The binder covers a mostly helical surface of a phage major capsid protein from Verrucomicrobiota, formed by one stretch near the start of the target chain and another near its end. The sequence shown may be a single domain of that protein.

Target: MNPNTLKQIEKDIAALAKTLFKQFAKQAEADGKAFLETTKAQTEEWLQELAAGEISEKNFESLVRGERDLAEMTALKQAGLAQVSIDTFTRGVIDIIVNAALAAI

Starting design, a 75-residue minibinder: SEDEEARQNLINFVLRVARLLIAENGELSEDELRDIIEDAMEVYIDLPDSPDYLKNLTKEEFEEIADIILDELLQ

Predicted structure:
């Protein structure tokens, strides 16, 4: 992914963290950015396959959403946030990544 | 244009937040959705890197965008 796309994803993660968690926004932002760092290389490979016509858009989305299991969210868990709230944030981060990647092609 | 892109990025972000919260909470009243929309808009606008176009929205422009987002959610 180009640097401008990654900057936009990080901005949106920060905004989501602040909107959903208020006083725990910094923990959420750190967890969301760590998830982005963990997943961005594989997401880029799938985006290249999509652009080459090797997989469908639906397949791309399914593959990226499958990376949900890689989300550790350690700072939010240590802060004691409810698992449903952490899951909502994780889903939102994945949505941000998918939509930004698709918009870039 | 850069202004139109900034406006669309704001709308897209706020729609994402609202849809996440609808999925988590089920039914939300129209007043609750408006509060979510306006709160998310304020967060996005106040980001350090927010474009001047967004920082300079008048109250009327802000509420017009909020109305557009609310209408989209109620379809």
């Amino acid at each position: 992914m180009n640097p401008n796309t990654l900057k936009q994803i990080e901005k949106d993660i920060a905004a989501l963290a602040k909107t959903l968690f208020k006083q725990f926004a910094k923990q959420a932002e750190a967890d969301g950015k760590a998830f982005l760092e963990t997943t961005k290389a594989q997401t880029e490979e799938w985006l290249q396959e999509l652009a080459a016509g090797e997989i469908s858009e639906k397949n791309f989305e399914s593959l990226v959403r499958g990376e949900r299991d890689l989300a550790e969210m350690t700072a939010l868990k240590q802060a004691g946030l409810a698992q449903v709230s952490i899951d909502t944030f994780t889903r939102g981060v994945i949505d941000i990544i998918v939509n930004a990647a698709l918009a870039a092609i | 244009s850069e202004d139109e892109e900034a406006r669309q990025n704001l709308i897209n972000f706020v729609l994402r937040v609202a849809r996440l919260l609808i999925a988590e909470n089920g039914e939300l009243s129209e007043d609750e959705l408006r509060d979510i929309i306006e709160d998310a808009m304020e967060v996005y606008i106040d980001l350090p890197d927010s474009p001047d176009y967004l920082k300079n929205l008048t109250k009327e422009e802000f509420e017009e965008i909020a109305d557009i987002i609310l209408d989209e959610l109620l379809q």

Every structure here is a prediction, and the rankings are computed from those structures, not measured. Each round adds mutations to the working design, the best one so far, and is compared with it. Mutations always refer to the binder.

Round 1 tries L20F+V43I, which ranks far lower. In the starting design, L20 in the binder's first helix packs against target R91 and G92, while V43 in its second helix rests on target A15 and K18. The variant cannot be placed reliably. Glycine and alanine let a partner helix come close, so extra bulk at either position may be hard to fit.

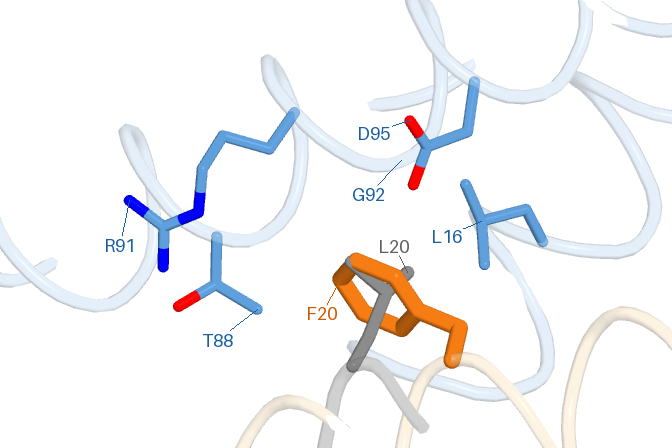
L20F near target L16, T88, R91, G92 and D95, with the old side chain gray, the new one orange and target residues blue. Dashes in these pictures mark polar contacts in a single prediction; some don't hold up in repeat predictions, and the text doesn't count them.

In round 2, F13D+L20S also ranks far lower. Binder F13, in the first helix, had covered target A15 and L16. Trading both it and L20 for small polar residues probably removes too much nonpolar surface, and no dependable complex emerges.

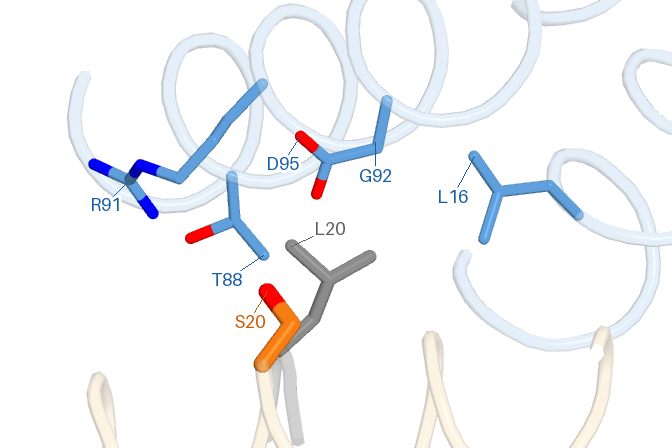
L20S, with the variant overlaid on the earlier pose, near target L16, T88, R91, G92 and D95.

Round 3 brings V17L+D39N, which ranks higher and becomes the working design. In the first helix, leucine keeps the valine's contact with target T19. In the second, N39 gives up a salt bridge to target K22 and only grazes T19. Binder F13 gains target D12 and binder R16 gains target N99, while binder L21 leaves target L20. The longer leucine may seat the helix better, though neither mutation is tested alone.

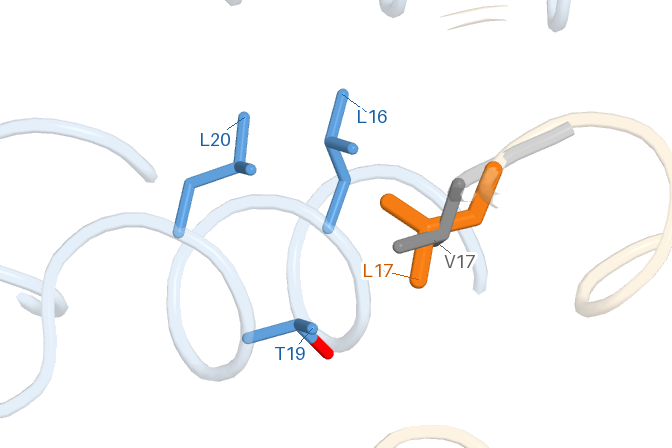
V17L beside target L16, T19 and L20.

With L17F+D49P, round 4 ranks far lower. Binder L17 had packed on target T19, and D49, in a loop, had only brushed target K11. The prediction settles on no clear arrangement. The large ring may crowd the interface, or proline may distort the loop.

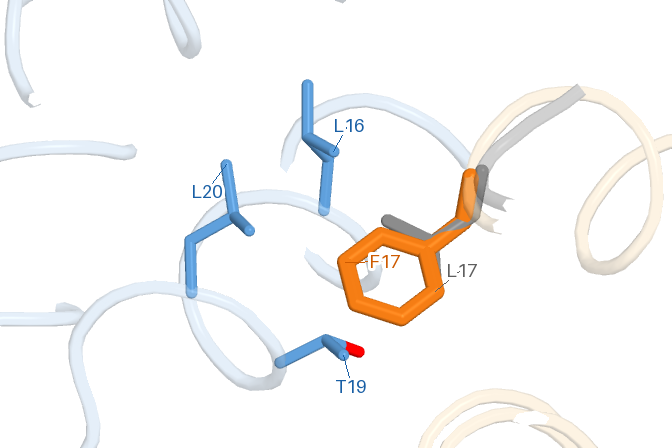
L17F, with the variant superposed on the earlier pose, near target L16, T19 and L20.

Round 5, F13N+E24L+L47F, ranks higher, and all three mutations are kept. Binder E24, in the first helix, had a hydrogen bond to target T88 and a salt bridge to target R91. Leucine instead packs over T88, R91 and G92, where a threonine methyl, the arginine's stalk and an exposed glycine offer nonpolar surface. In the loop, F47 adds target A14 to the K11 and A15 that leucine covered. N13 gives up the ring's packing on target D12, A15 and L16, and just reaches target Q8.

The binder also shifts. Its L17 moves from target T19 to L16, and its L20 trades target T88 for L16 and D95. The gain may come from this new seating as a whole.

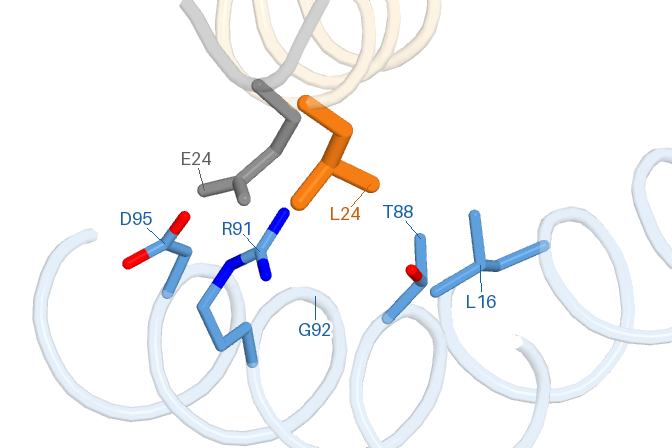
E24L, with the old binder overlaid on the new pose, near target L16, T88, R91, G92 and D95.

R16L+L24M+D49E ranks far lower in round 6. Binder R16, in the first helix, had packed on target Q8 and formed a salt bridge with target D12, whereas leucine touches only target N99. M24 keeps target T88 but loses R91 and G92. E49 preserves the salt bridge that D49 now makes with target K11, so the other two mutations are the likelier causes.

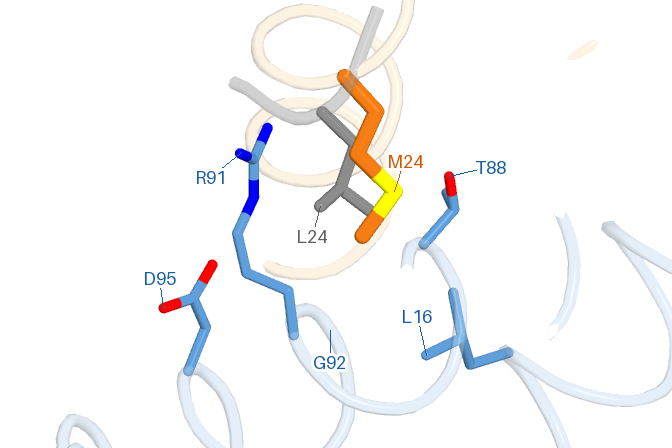
L24M near target L16, T88, R91, G92 and D95.

Round 7 tests Y44F+F47N and ranks far lower. Binder Y44, in the second helix, had lain on target K11 and A15 and hydrogen-bonded to target D12. Without the hydroxyl, only the A15 contact remains. N47 scarcely reaches target K11, and binder D49 loses its salt bridge to that lysine. The two rings together seem to hold this end of the binder in place.

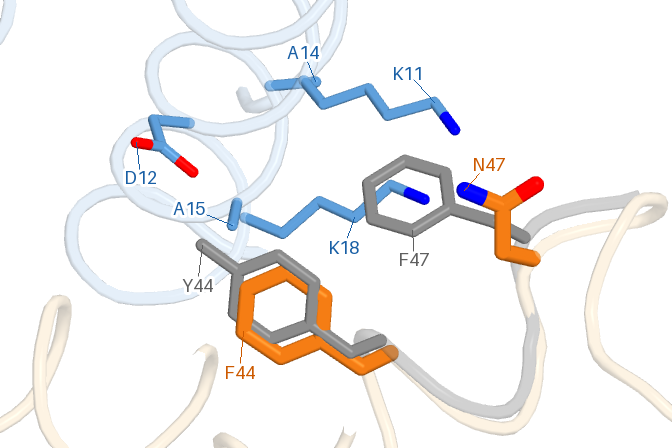
Y44F and F47N with target K11, D12, A14, A15 and K18.

In round 8, L21V+D71E ranks higher and is carried forward. Binder L21, in the first helix, had packed on target T19, which the shorter valine only skims. Binder L17 and I36 now pack on T19, and binder D35 pairs with target K22, although binder F47 loses target A15. A smaller residue at 21 may let its neighbours close in. Position 71, in the fourth helix, has no lasting target contact before or after, but an indirect contribution cannot be excluded.

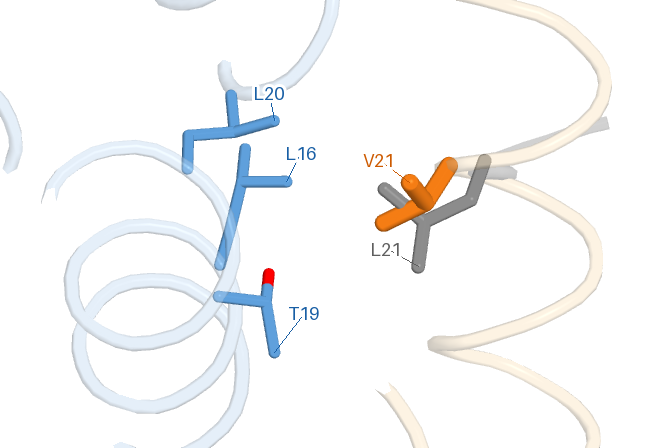
L21V beside target L16, T19 and L20.

Round 9, A23K+Y44F, ranks lower. In the first helix, A23 had made slight contact with target R91. Lysine reaches target D95 for a salt bridge, but also brings its positive charge near target R65. F44 again loses target K11 and the hydrogen bond to target D12. This second drop with Y44F suggests that the hydroxyl matters, though charge repulsion could contribute.

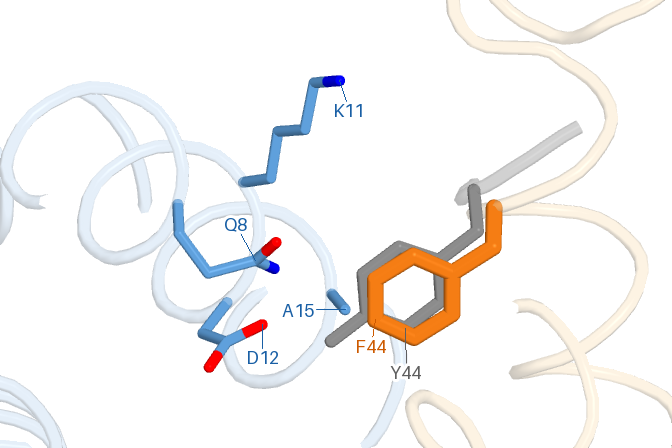
Y44F with target Q8, K11, D12 and A15.

A23Y+N25Y+V43S ranks about level in round 10, so the working design stays. Y23 hardly engages the target, while Y25, also in the first helix, packs on target L20 and T88, which asparagine only brushed. S43 loses target A14, keeps A15 and K18, and hydrogen-bonds to the A15 backbone. Binder L17 slips off target T19, so gains and losses may cancel.

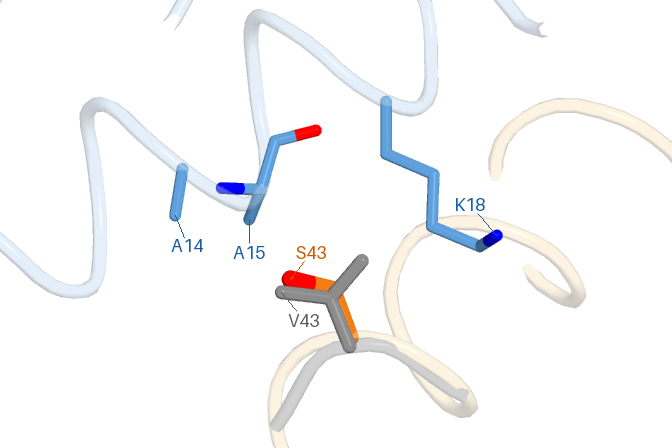
V43S with target A14, A15 and K18.

Round 11 introduces R16S+L20A and ranks far lower. Serine cannot reach target D12 as the arginine did. Binder L20 had spanned target L16, G92, D95 and I96, bridging the two stretches of the site, but alanine makes only glancing contacts. Binder L24 also comes away from target R91 and G92, suggesting that the first helix has lost its seating.

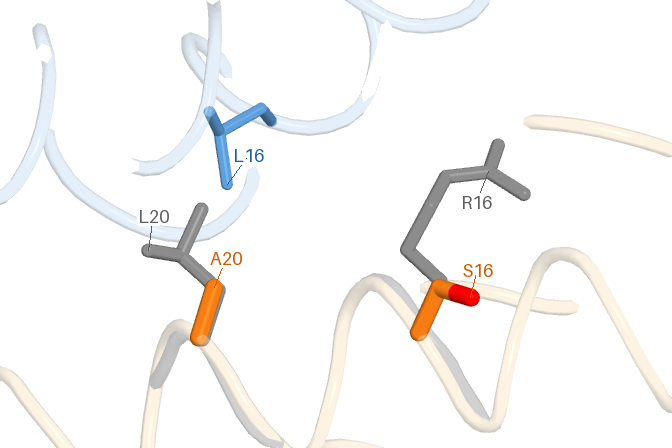
L20A and R16S, with the old binder overlaid on the new pose, near target L16.

For R16F+L17K in round 12, the ranking is far lower. Phenylalanine cannot form the salt bridge to target D12, and lysine puts a charge where leucine had packed on target A15, L16 and T19. Either could explain why the complex is no longer predicted with confidence.

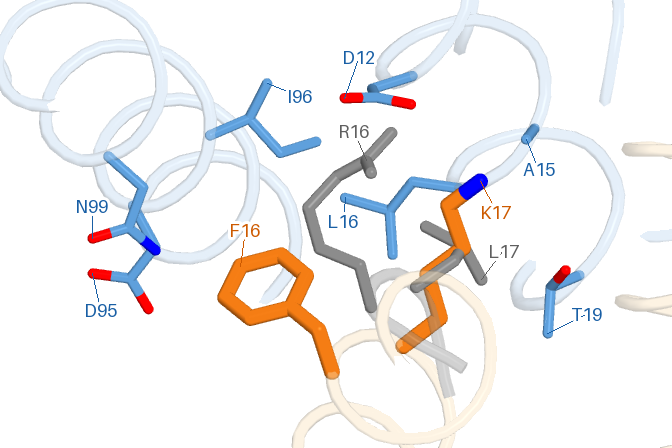
L17K and R16F with target D12, A15, L16, T19, D95, I96 and N99.

Round 13, A23V+L24T, ranks far lower. V23 loses the alanine's faint contact with target R91, and T24 holds only target T88, letting go of R91 and G92. Threonine is probably too short to cover this patch. Both new residues also branch close to the backbone, which helices tend to disfavor.

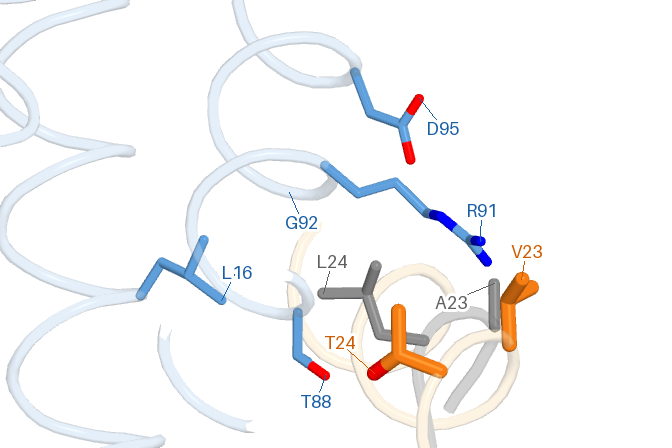
L24T and A23V near target L16, T88, R91, G92 and D95.

L17R+L20R, in round 14, ranks far lower. These two binder leucines had met on target L16, in the middle of the interface. Long, charged arginines would be costly to bury there, which may be why no convincing complex forms.

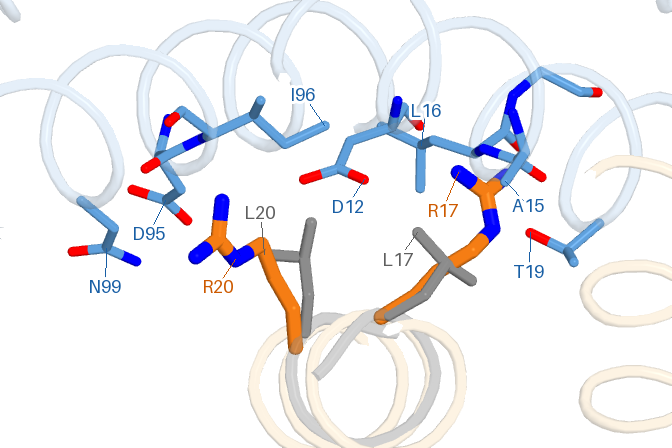
L20R and L17R, with the variant overlaid on the earlier pose, near target D12, A15, L16, A17, T19, D95, I96 and N99.

In round 15, D35E+V43Y leaves the ranking about unchanged and is not kept. In the second helix, E35 loses the aspartate's salt bridge to target K22, while Y43 keeps target A15 and K18 but not A14. The salt bridge appears dispensable. Position 43 has now accepted both serine and tyrosine, which points toward L20F as the problem in round 1.

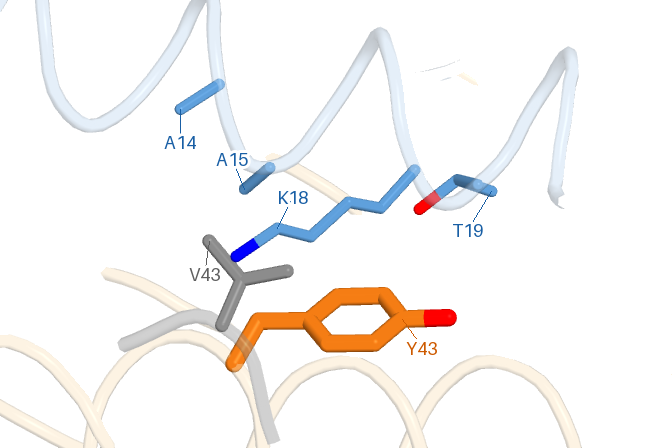
V43Y with target A14, A15, K18 and T19.

Round 16 tries L17H+A40G, which ranks about the same, and the working design stands. Histidine loses target L16 but packs on target A15 and T19 and hydrogen-bonds to T19. G40, in the second helix, gives up only a light touch on that threonine. The hydrogen bond may offset the lost packing, so position 17 need not be strictly nonpolar.

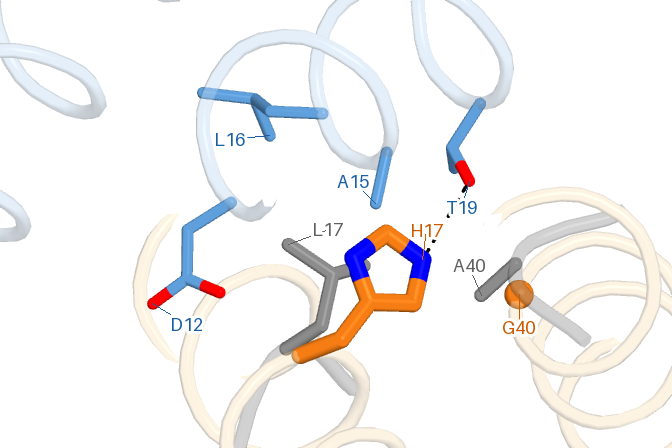
L17H and A40G with target D12, A15, L16 and T19.

With R16Y+L24W, round 17 ranks far lower. Y16 exchanges the salt bridge to target D12 for packing and a hydrogen bond with target N99. W24 keeps all the leucine's partners and adds target L16 and L20. However, binder L20 loses target L16, and binder L17 loses target T19. The large ring may displace the central leucines, or the missing arginine may account for the drop.

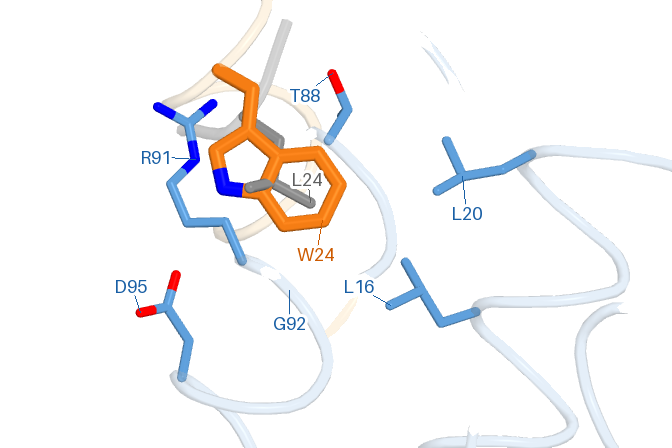
L24W with target L16, L20, T88, R91, G92 and D95.

The best design overall comes from round 8 and carries F13N+V17L+L21V+E24L+D39N+L47F+D71E. It ranks far higher than the start, and its interface is predicted with confidence.

Final design: SEDEEARQNLINNVLRLARLVIALNGELSEDELRDIIENAMEVYIDFPDSPDYLKNLTKEEFEEIADIILEELLQ

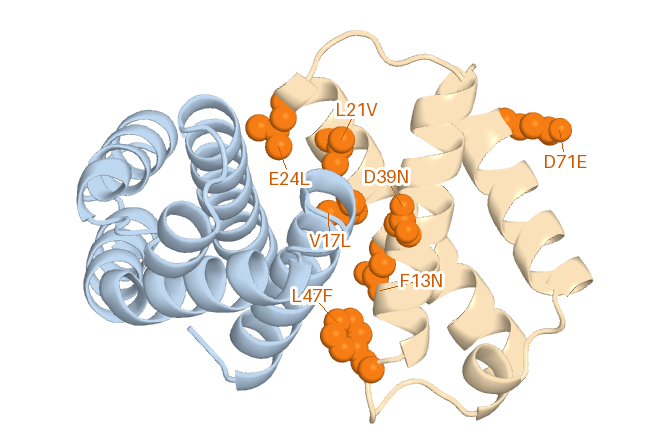
The final complex, with the target pale blue, the binder pale orange and side chains that differ from the start as orange spheres.

For this target, the predictions favor a row of medium-sized nonpolar side chains on the binder's first helix: L17 on target A15, L16 and T19, L20 between target L16 and the G92 to I96 stretch, and L24 over target T88, R91 and G92. The smaller valine at neighbouring position 21 is part of the best arrangement. Around target K11 and D12, they favor binder R16 for its salt bridge to D12, Y44 for its ring and hydroxyl, and F47 for packing on K11 and A14, with an acidic residue at 49 pairing with K11.

Binder position 43 is permissive, histidine is tolerated at 17, and salt bridges to target K22 appear optional. The predictions argue against replacing R16, L20 or L24, removing the Y44 hydroxyl, or placing lysine, arginine or possibly phenylalanine at 17. Because mutations always come in combination, these preferences are inferred from recurring patterns, and added contacts alone do not guarantee stronger predicted binding.